# A nanobody against the cysteine-rich VLP of Lachnobacterium bovis

The target is the cysteine-rich VLP protein of Lachnobacterium bovis, or possibly one domain of it.

Target sequence: METKEETRYCRQCLLMDQAREGREKLDKYLSIIKKQDKTDEREYLRRLDLCRKCEKLVDATCSSCGCYVEFRAAVKHGKCPNNIW

Starting nanobody: QVQLVETGGGLVQTGGSLRLSCKASGRTSSIVAVGWFRQAPGKERDFVAKIIVALGTETYADSVKGRFTISRDNASNMVYLLMNNLKPEDTAVYYCAALELDPSGTYLEEDFNYWGQGTQVTVSS

Predicted starting complex, target first:
């Protein structure tokens, strides 16, 4: 439930091209995730490693949902829409 | 492309404090983690501290826990290393490094992609 709502929000923020503007929007979305709902570092990096090898990765976003992979991967109970993790 | 510039190094007495700063510029939107490393003369580069940007989690080498604090200012893309209770063995060149989301390499061992030129910290007895 939580993941689907956050995925929808991510699509709007991912029209950002560049640098500081994109990072500011990503940081804003990351701040929405409560600390207890963020995954641990080892799992986060494991998810990112799988995403960076995935053919659907485009400019730090997943083409399946349009969301920053860092945002989706940071949600503890999140799921990859392509079932990679 | 990301560029990193360290500032804040210098000479300080044992027990003193310094705060190092790292400014990231360029395409910073893909930075996953920022870390501090150090290298003393004749030694290999050692991990000091890192922060995972998305998670806010901080990791420290055992030798600096309780004395050093890493922090990040989202608005300015600045990362800091506050070093308290400095000891002569903390003498080294300190490097800021960034891990970028990159389609190559392996992330499970946190291979940092970008490195600054370093800033000297000297702790005198």
């Amino acid at each position: 439930m939580e993941t689907k709502e956050e995925t929808r929000y991510c699509r709007q923020c991912l029209l950002m091209d560049q640098a500081r503007e994109g990072r500011e929007k990503l940081d804003k979305y990351l701040s929405i995730i409560k600390k207890q709902d963020k995954t641990d570092e080892r799992e986060y990096l494991r998810r990112l490693d799988l995403c960076r090898k995935c053919e659907k990765l485009v400019d730090a976003t997943c083409s399946s949902c349009g969301c920053y992979v860092e945002f989706r991967a940071a949600v503890k109970h999140g799921k990859c829409p392509n079932n990679i993790w | 492309q990301v560029q990193l510039v360290e500032t804040g190094g210098g000479l300080v007495q044992t027990g003193g404090s310094l705060r190092l700063s790292c400014k990231a510029s360029g395409r910073t939107s893909s930075i996953v983690a920022v870390g501090w490393f150090r290298q003393a003369p004749g030694k290999e580069r050692d991990f000091v501290a890192k922060i995972i940007v998305a998670l806010g989690t901080e990791t420290y080498a055992d030798s600096v826990k309780g004395r050093f604090t890493i922090s990040r200012d989202n608005a300015s893309n600045m990362v800091y290393l506050l070093m308290n209770n400095l000891k002569p063995e903390d003498t080294a060149v300190y490097y800021c490094a960034a891990l970028e989301l990159d389609p190559s390499g392996t992330y499970l061992e946190e291979d940092f992609n970008y490195w600054g030129q370093g800033t000297q910290v000297t702790v005198s007895s």

The site follows a target helix carrying Glu41, Tyr44, Leu45, Leu48, Asp49 and Arg52. It extends to a helical stretch around Arg23 and to neighboring loops. Numbering is sequential along each chain and follows no antibody scheme.

All structures here are predicted, and each change in binding is judged by computation, without laboratory measurement. Every variant makes its substitutions in the template, the best nanobody so far, and is compared with it.

## CDR2 and the surface around target Glu41

Changing isoleucine 52 to lysine is computed to be unfavorable. In the template, this CDR2 isoleucine rests against target Glu41 and Tyr44, whereas the variant has no reliably predicted binding pose. A lysine could in principle pair with the glutamate, but the result suggests that a branched hydrophobic side chain suits this spot better.

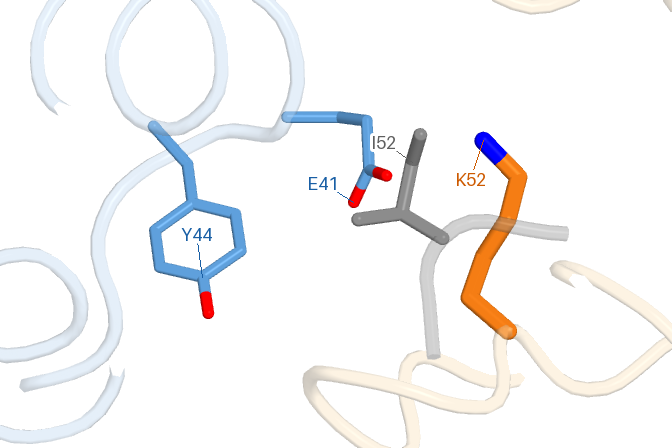
Isoleucine 52 to lysine beside target Glu41 and Tyr44, with the old side chain in gray, the new one in orange and target residues in blue. These views use one predicted model apiece and draw its polar contacts as dashes; the description keeps to bonds found in a majority of the models.

The substitution of lysine 50 to alanine is also computed to be unfavorable. Binder Lys50, in CDR2, forms a salt bridge with target Glu41 that a methyl group cannot replace. Losing that pairing is a plausible cause, although the variant's placement is too uncertain to inspect.

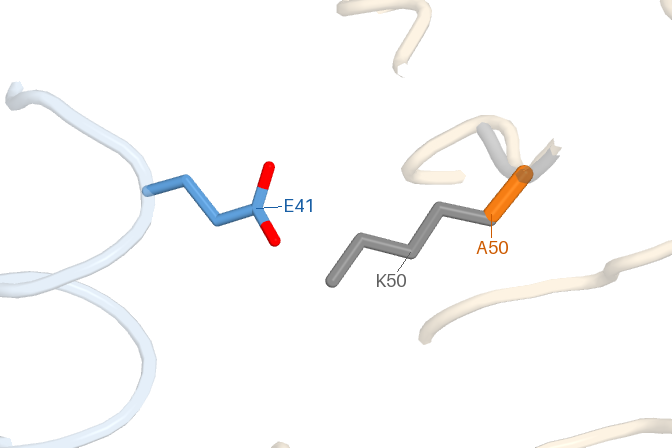
Lysine 50 to alanine near target Glu41, with the variant laid onto the template's pose.

Leucine 55 to phenylalanine in CDR2, together with serine 104 to glutamate in CDR3, gives an unfavorable computed result. Binder Leu55 nestles among target Lys38, Glu41, Tyr44 and Ala74, while Ser104 only grazes target Arg52. No dependable pose emerges, and the effect of the larger ring cannot be separated from that of the added charge.

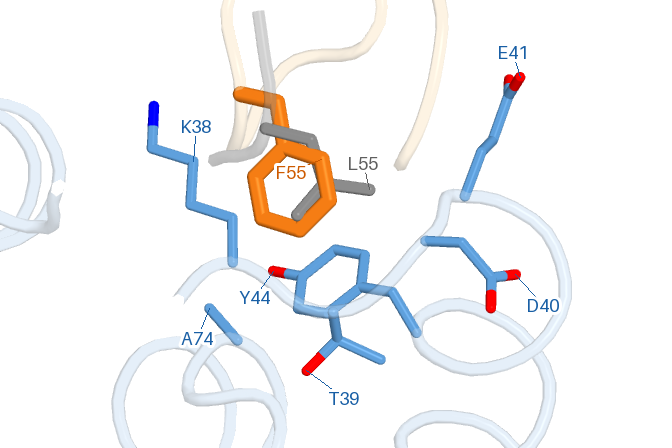
Leucine 55 to phenylalanine among target Lys38, Glu41, Tyr44 and Ala74.

## CDR1 and the adjoining target surface

The next variant changes serine 29 to leucine in CDR1 and aspartate 102 to asparagine in CDR3, and is computed to be favorable. Binder Ser29 lies against target Ala19. Leu29 instead reaches target Gly22, Leu26, Ala60 and Tyr68, keeping the backbone hydrogen bond with target Arg23. Binder Asn102 and Gly105 lose backbone hydrogen bonds with target Arg52, while binder Thr57 gains a hydrogen bond to target Glu41, and Glu110 no longer sits near that like charge.

Covering a largely nonpolar patch with leucine may explain the gain, but neither substitution is tested alone. Both enter the template.

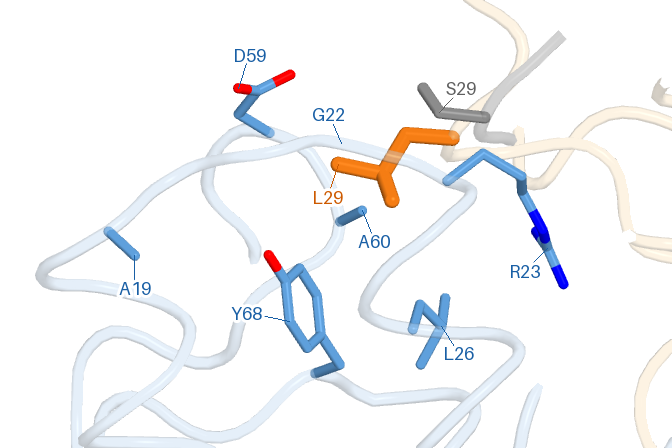
Serine 29 to leucine with target Ala19, Gly22, Arg23, Leu26, Ala60 and Tyr68.

Valine 32 to isoleucine, also in CDR1, is computed to be favorable. The valine contacts target Leu48, and the isoleucine keeps that contact while extending to target Glu70. Binder Tyr107 also gains packing against target Leu48, Asp49 and Arg52. The extra carbon probably fills spare room while preserving the beta-branched shape. Ile32 is carried forward.

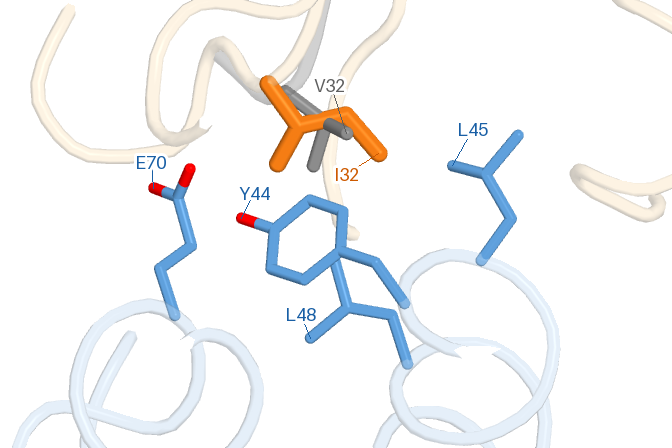
Valine 32 to isoleucine near target Tyr44, Leu45, Leu48 and Glu70.

## Along the target helix from Glu41 to Arg52

Combining isoleucine 52 to arginine with proline 103 to tyrosine in CDR3 is computed to be strongly unfavorable. Binder Arg52 makes a salt bridge with target Glu41 and touches Leu45, but the packing against target Tyr44 disappears, as does the salt bridge from binder Lys50. Tyr103 loses the proline's backbone hydrogen bond with target Arg52. The new charge pair thus seems to displace an existing one, though either substitution could account for the setback.

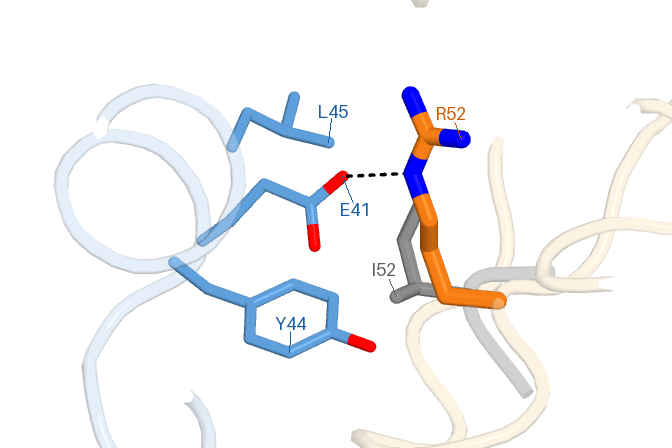
Isoleucine 52 to arginine beside target Glu41, Tyr44 and Leu45.

For leucine 101 to methionine in CDR3, the computed effect is unfavorable. The leucine leans on target Leu57, whereas methionine meets target Leu48 and Val69. These contacts do not clearly explain the result, although a more flexible side chain may cost more to hold in place.

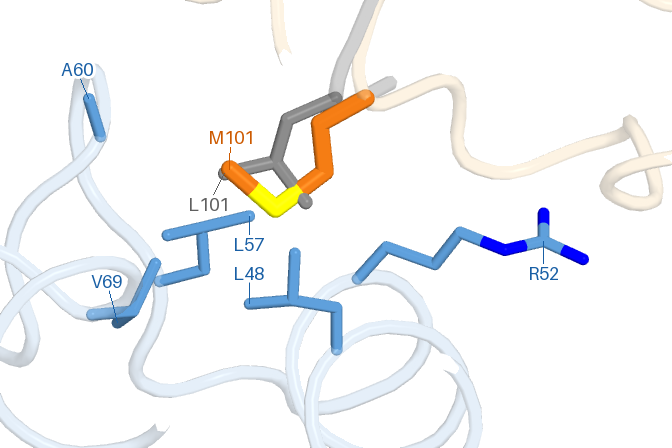
Leucine 101 to methionine among target Leu48, Leu57, Ala60 and Val69.

Proline 103 to tyrosine returns, now with tyrosine 107 to leucine, and the pair is computed to be about neutral. This time Tyr103 keeps the backbone hydrogen bond with target Arg52. Leu107 retains packing against target Leu48, Asp49 and Arg52, giving up Leu45 but adding a backbone hydrogen bond with Asp49. Binder Glu110 picks up target Leu45, so gains and losses may cancel. The template stays as it is.

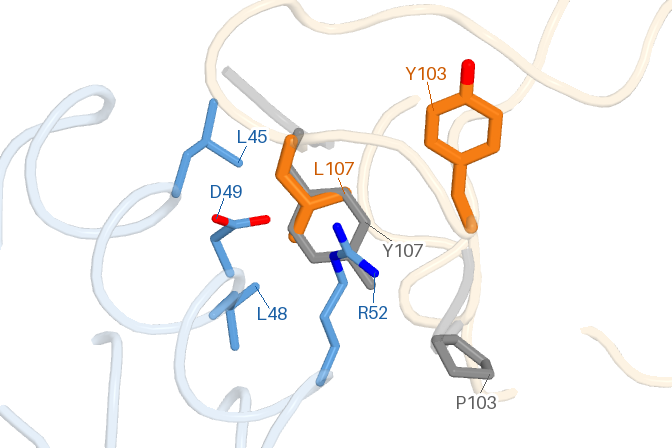
Tyrosine 107 to leucine and proline 103 to tyrosine along target Leu45, Leu48, Asp49 and Arg52.

## The target loop leading into Glu41

A variant with arginine 27 to leucine in CDR1 and leucine 55 to tryptophan is computed to be strongly unfavorable. In the template, Arg27 forms a salt bridge with target Asp59, and Leu55 fits against target Lys38, Thr39, Glu41, Tyr44 and Ala74. The variant cannot be placed with confidence. Removing the charge, adding a bulky ring, or both may be responsible.

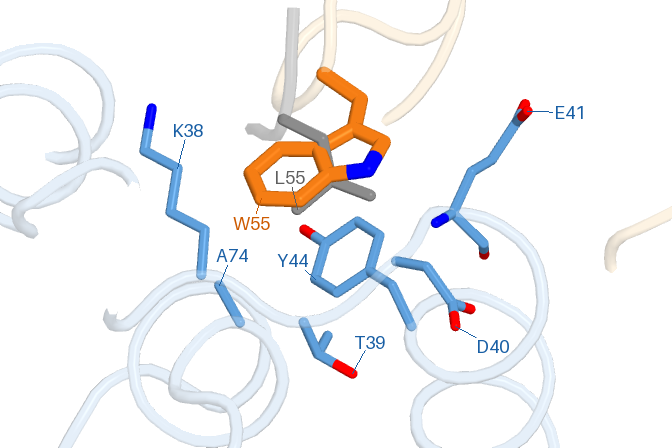
Leucine 55 to tryptophan near target Lys38, Thr39, Glu41, Tyr44 and Ala74.

On its own, leucine 55 to isoleucine is computed to be unfavorable. Isoleucine keeps target Glu41, Tyr44 and Ala74 but lets go of Lys38 and Thr39 in the loop. Binder Thr57 still touches target Glu41 but loses its hydrogen bond. Since the two side chains are the same size, the position of the branch appears to matter.

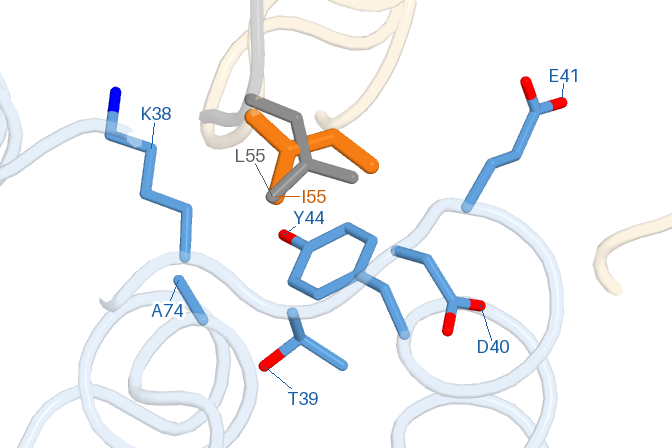
Leucine 55 to isoleucine with target Lys38, Thr39, Glu41, Tyr44 and Ala74.

Two CDR2 substitutions, threonine 57 to proline and threonine 59 to valine, are together computed to be markedly unfavorable. Pro57 has no lasting target contact to replace the threonine's hydrogen bond with target Glu41, and position 59 only brushes that glutamate before and after. Binder Leu29 also loses target Leu26, and Leu55 loses target Ala74. The missing bond and proline's backbone constraint are possible causes, but a contribution from Val59 cannot be excluded.

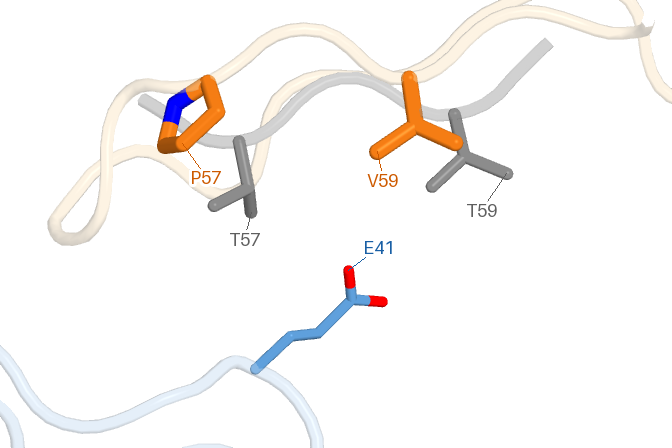
Threonine 57 to proline and threonine 59 to valine beside target Glu41.

Leucine 55 to tyrosine, paired with tyrosine 107 to isoleucine, comes out unfavorable in the computation. Tyr55 adds a hydrogen bond to the backbone of target Thr39 but leaves target Ala74. Ile107 keeps only target Asp49 from the tyrosine's broad footprint on the helix. Binder Lys50 loses its salt bridge, and Ile52 its packing against target Glu41 and Tyr44. The new bond apparently cannot offset these wider losses.

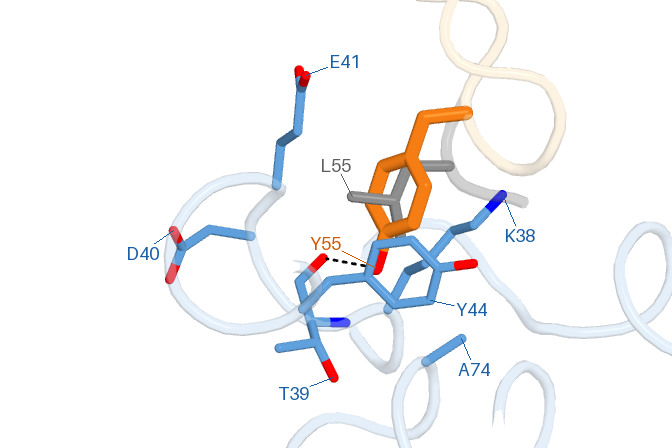
Leucine 55 to tyrosine among target Lys38, Thr39, Glu41, Tyr44 and Ala74.

## CDR3 around target Arg52 and Leu57

Serine 104 to threonine is computed to make essentially no difference. Either residue only skims target Arg52, so the added methyl group probably has little to engage. The template retains serine.

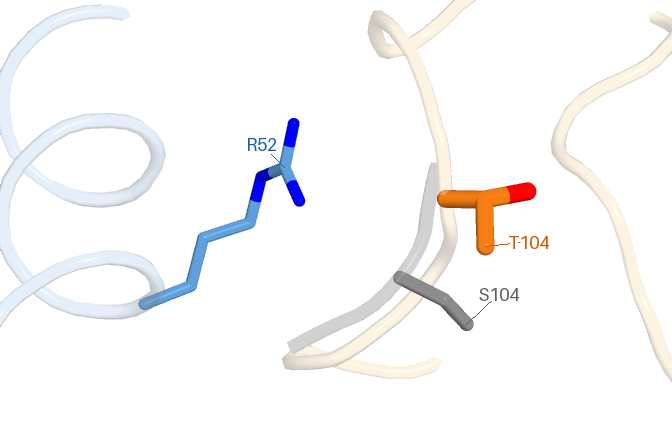
Serine 104 to threonine next to target Arg52.

Changing proline 103 to threonine and threonine 106 to proline is computed to be favorable. Position 103 keeps its backbone hydrogen bond with target Arg52, and position 106 remains at the fringe of target Asp49 and Arg52. Elsewhere, binder Leu55 loses contact with target Thr39. The contacts do not explain the gain, though relocating the proline may help shape the loop. Both substitutions join the template.

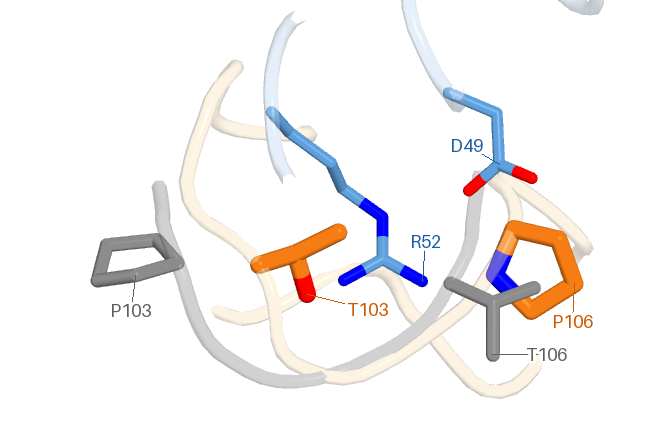
Proline 103 to threonine and threonine 106 to proline near target Asp49 and Arg52, with the earlier binder laid onto the new pose.

The computed outcome for leucine 101 to valine with asparagine 102 to phenylalanine is unfavorable. In the current template, Leu101 sits against target Leu48, Leu57, Ala60 and Val69, a patch that valine scarcely reaches. Phe102 packs against target Leu57 and Asp59, where asparagine makes little contact, but this seems insufficient to compensate.

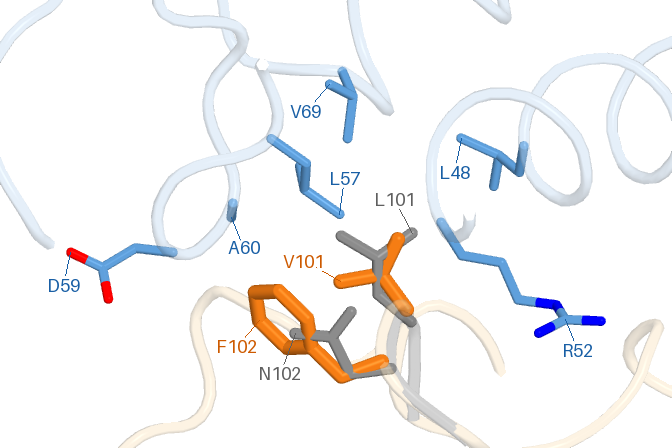
Leucine 101 to valine and asparagine 102 to phenylalanine with target Leu48, Leu57, Asp59, Ala60 and Val69.

Leucine 101 to alanine plus glycine 105 to serine is likewise computed to be unfavorable. Alanine leaves the hydrophobic patch, while Ser105 preserves the backbone hydrogen bond with target Arg52. Binder Leu108 gains packing, but Arg27, Ile32 and Thr57 lose their respective interactions with target Asp59, Glu70 and Glu41. The result fits a preference for leucine's reach at 101, although the serine may contribute.

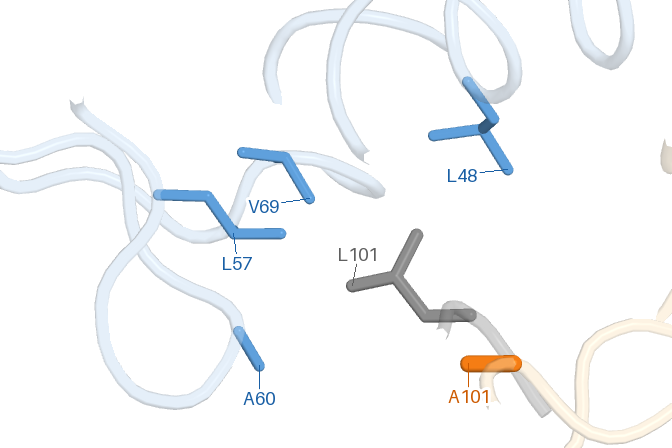
Leucine 101 to alanine facing target Leu48, Leu57, Ala60 and Val69.

## The whole interface

The best design carries serine 29 to leucine, valine 32 to isoleucine, aspartate 102 to asparagine, proline 103 to threonine and threonine 106 to proline. It is computed to be far more favorable than the starting nanobody, and its interface is predicted with confidence.

Final nanobody: QVQLVETGGGLVQTGGSLRLSCKASGRTLSIIAVGWFRQAPGKERDFVAKIIVALGTETYADSVKGRFTISRDNASNMVYLLMNNLKPEDTAVYYCAALELNTSGPYLEEDFNYWGQGTQVTVSS

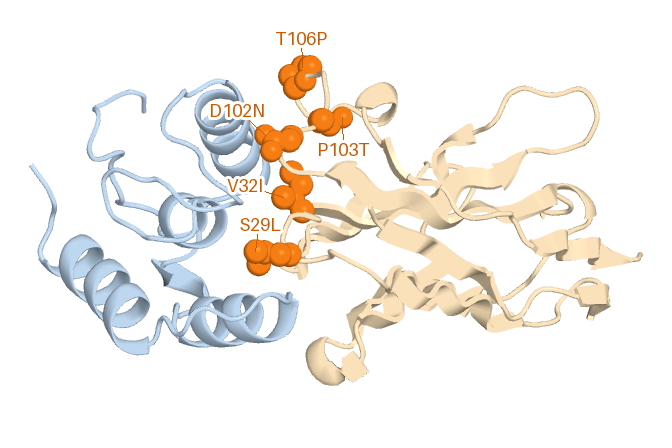
The final complex, with the target in pale blue, the binder in pale orange and side chains that differ from the start as orange spheres.

The predictions favor a binder with well-fitted aliphatic side chains: Leu29 against target Leu26, Ala60 and Tyr68; Ile32 against target Leu48 and Glu70; Ile52 and Leu55 around target Tyr44; and Leu101 on the target's Leu48, Leu57 and Val69 patch. Binder Tyr107 covers the helix, where leucine is tolerated in one paired variant.

The favored designs also keep their polar partners. Binder Lys50 and Thr57 engage target Glu41, while Arg27 and framework Arg72 pair with target Asp59 and Asp27, respectively. Backbone hydrogen bonds link CDR1 to target Arg23 and CDR3 to target Arg52, with some latitude in side chains at binder positions 103 and 104.

The predictions argue against removing binder Lys50, placing a positive charge at 52, or using isoleucine at 55 or methionine at 101. Aromatic rings at 55, shorter residues at 101, proline at 57 and loss of Arg27 also look best avoided, though that evidence comes only from paired substitutions.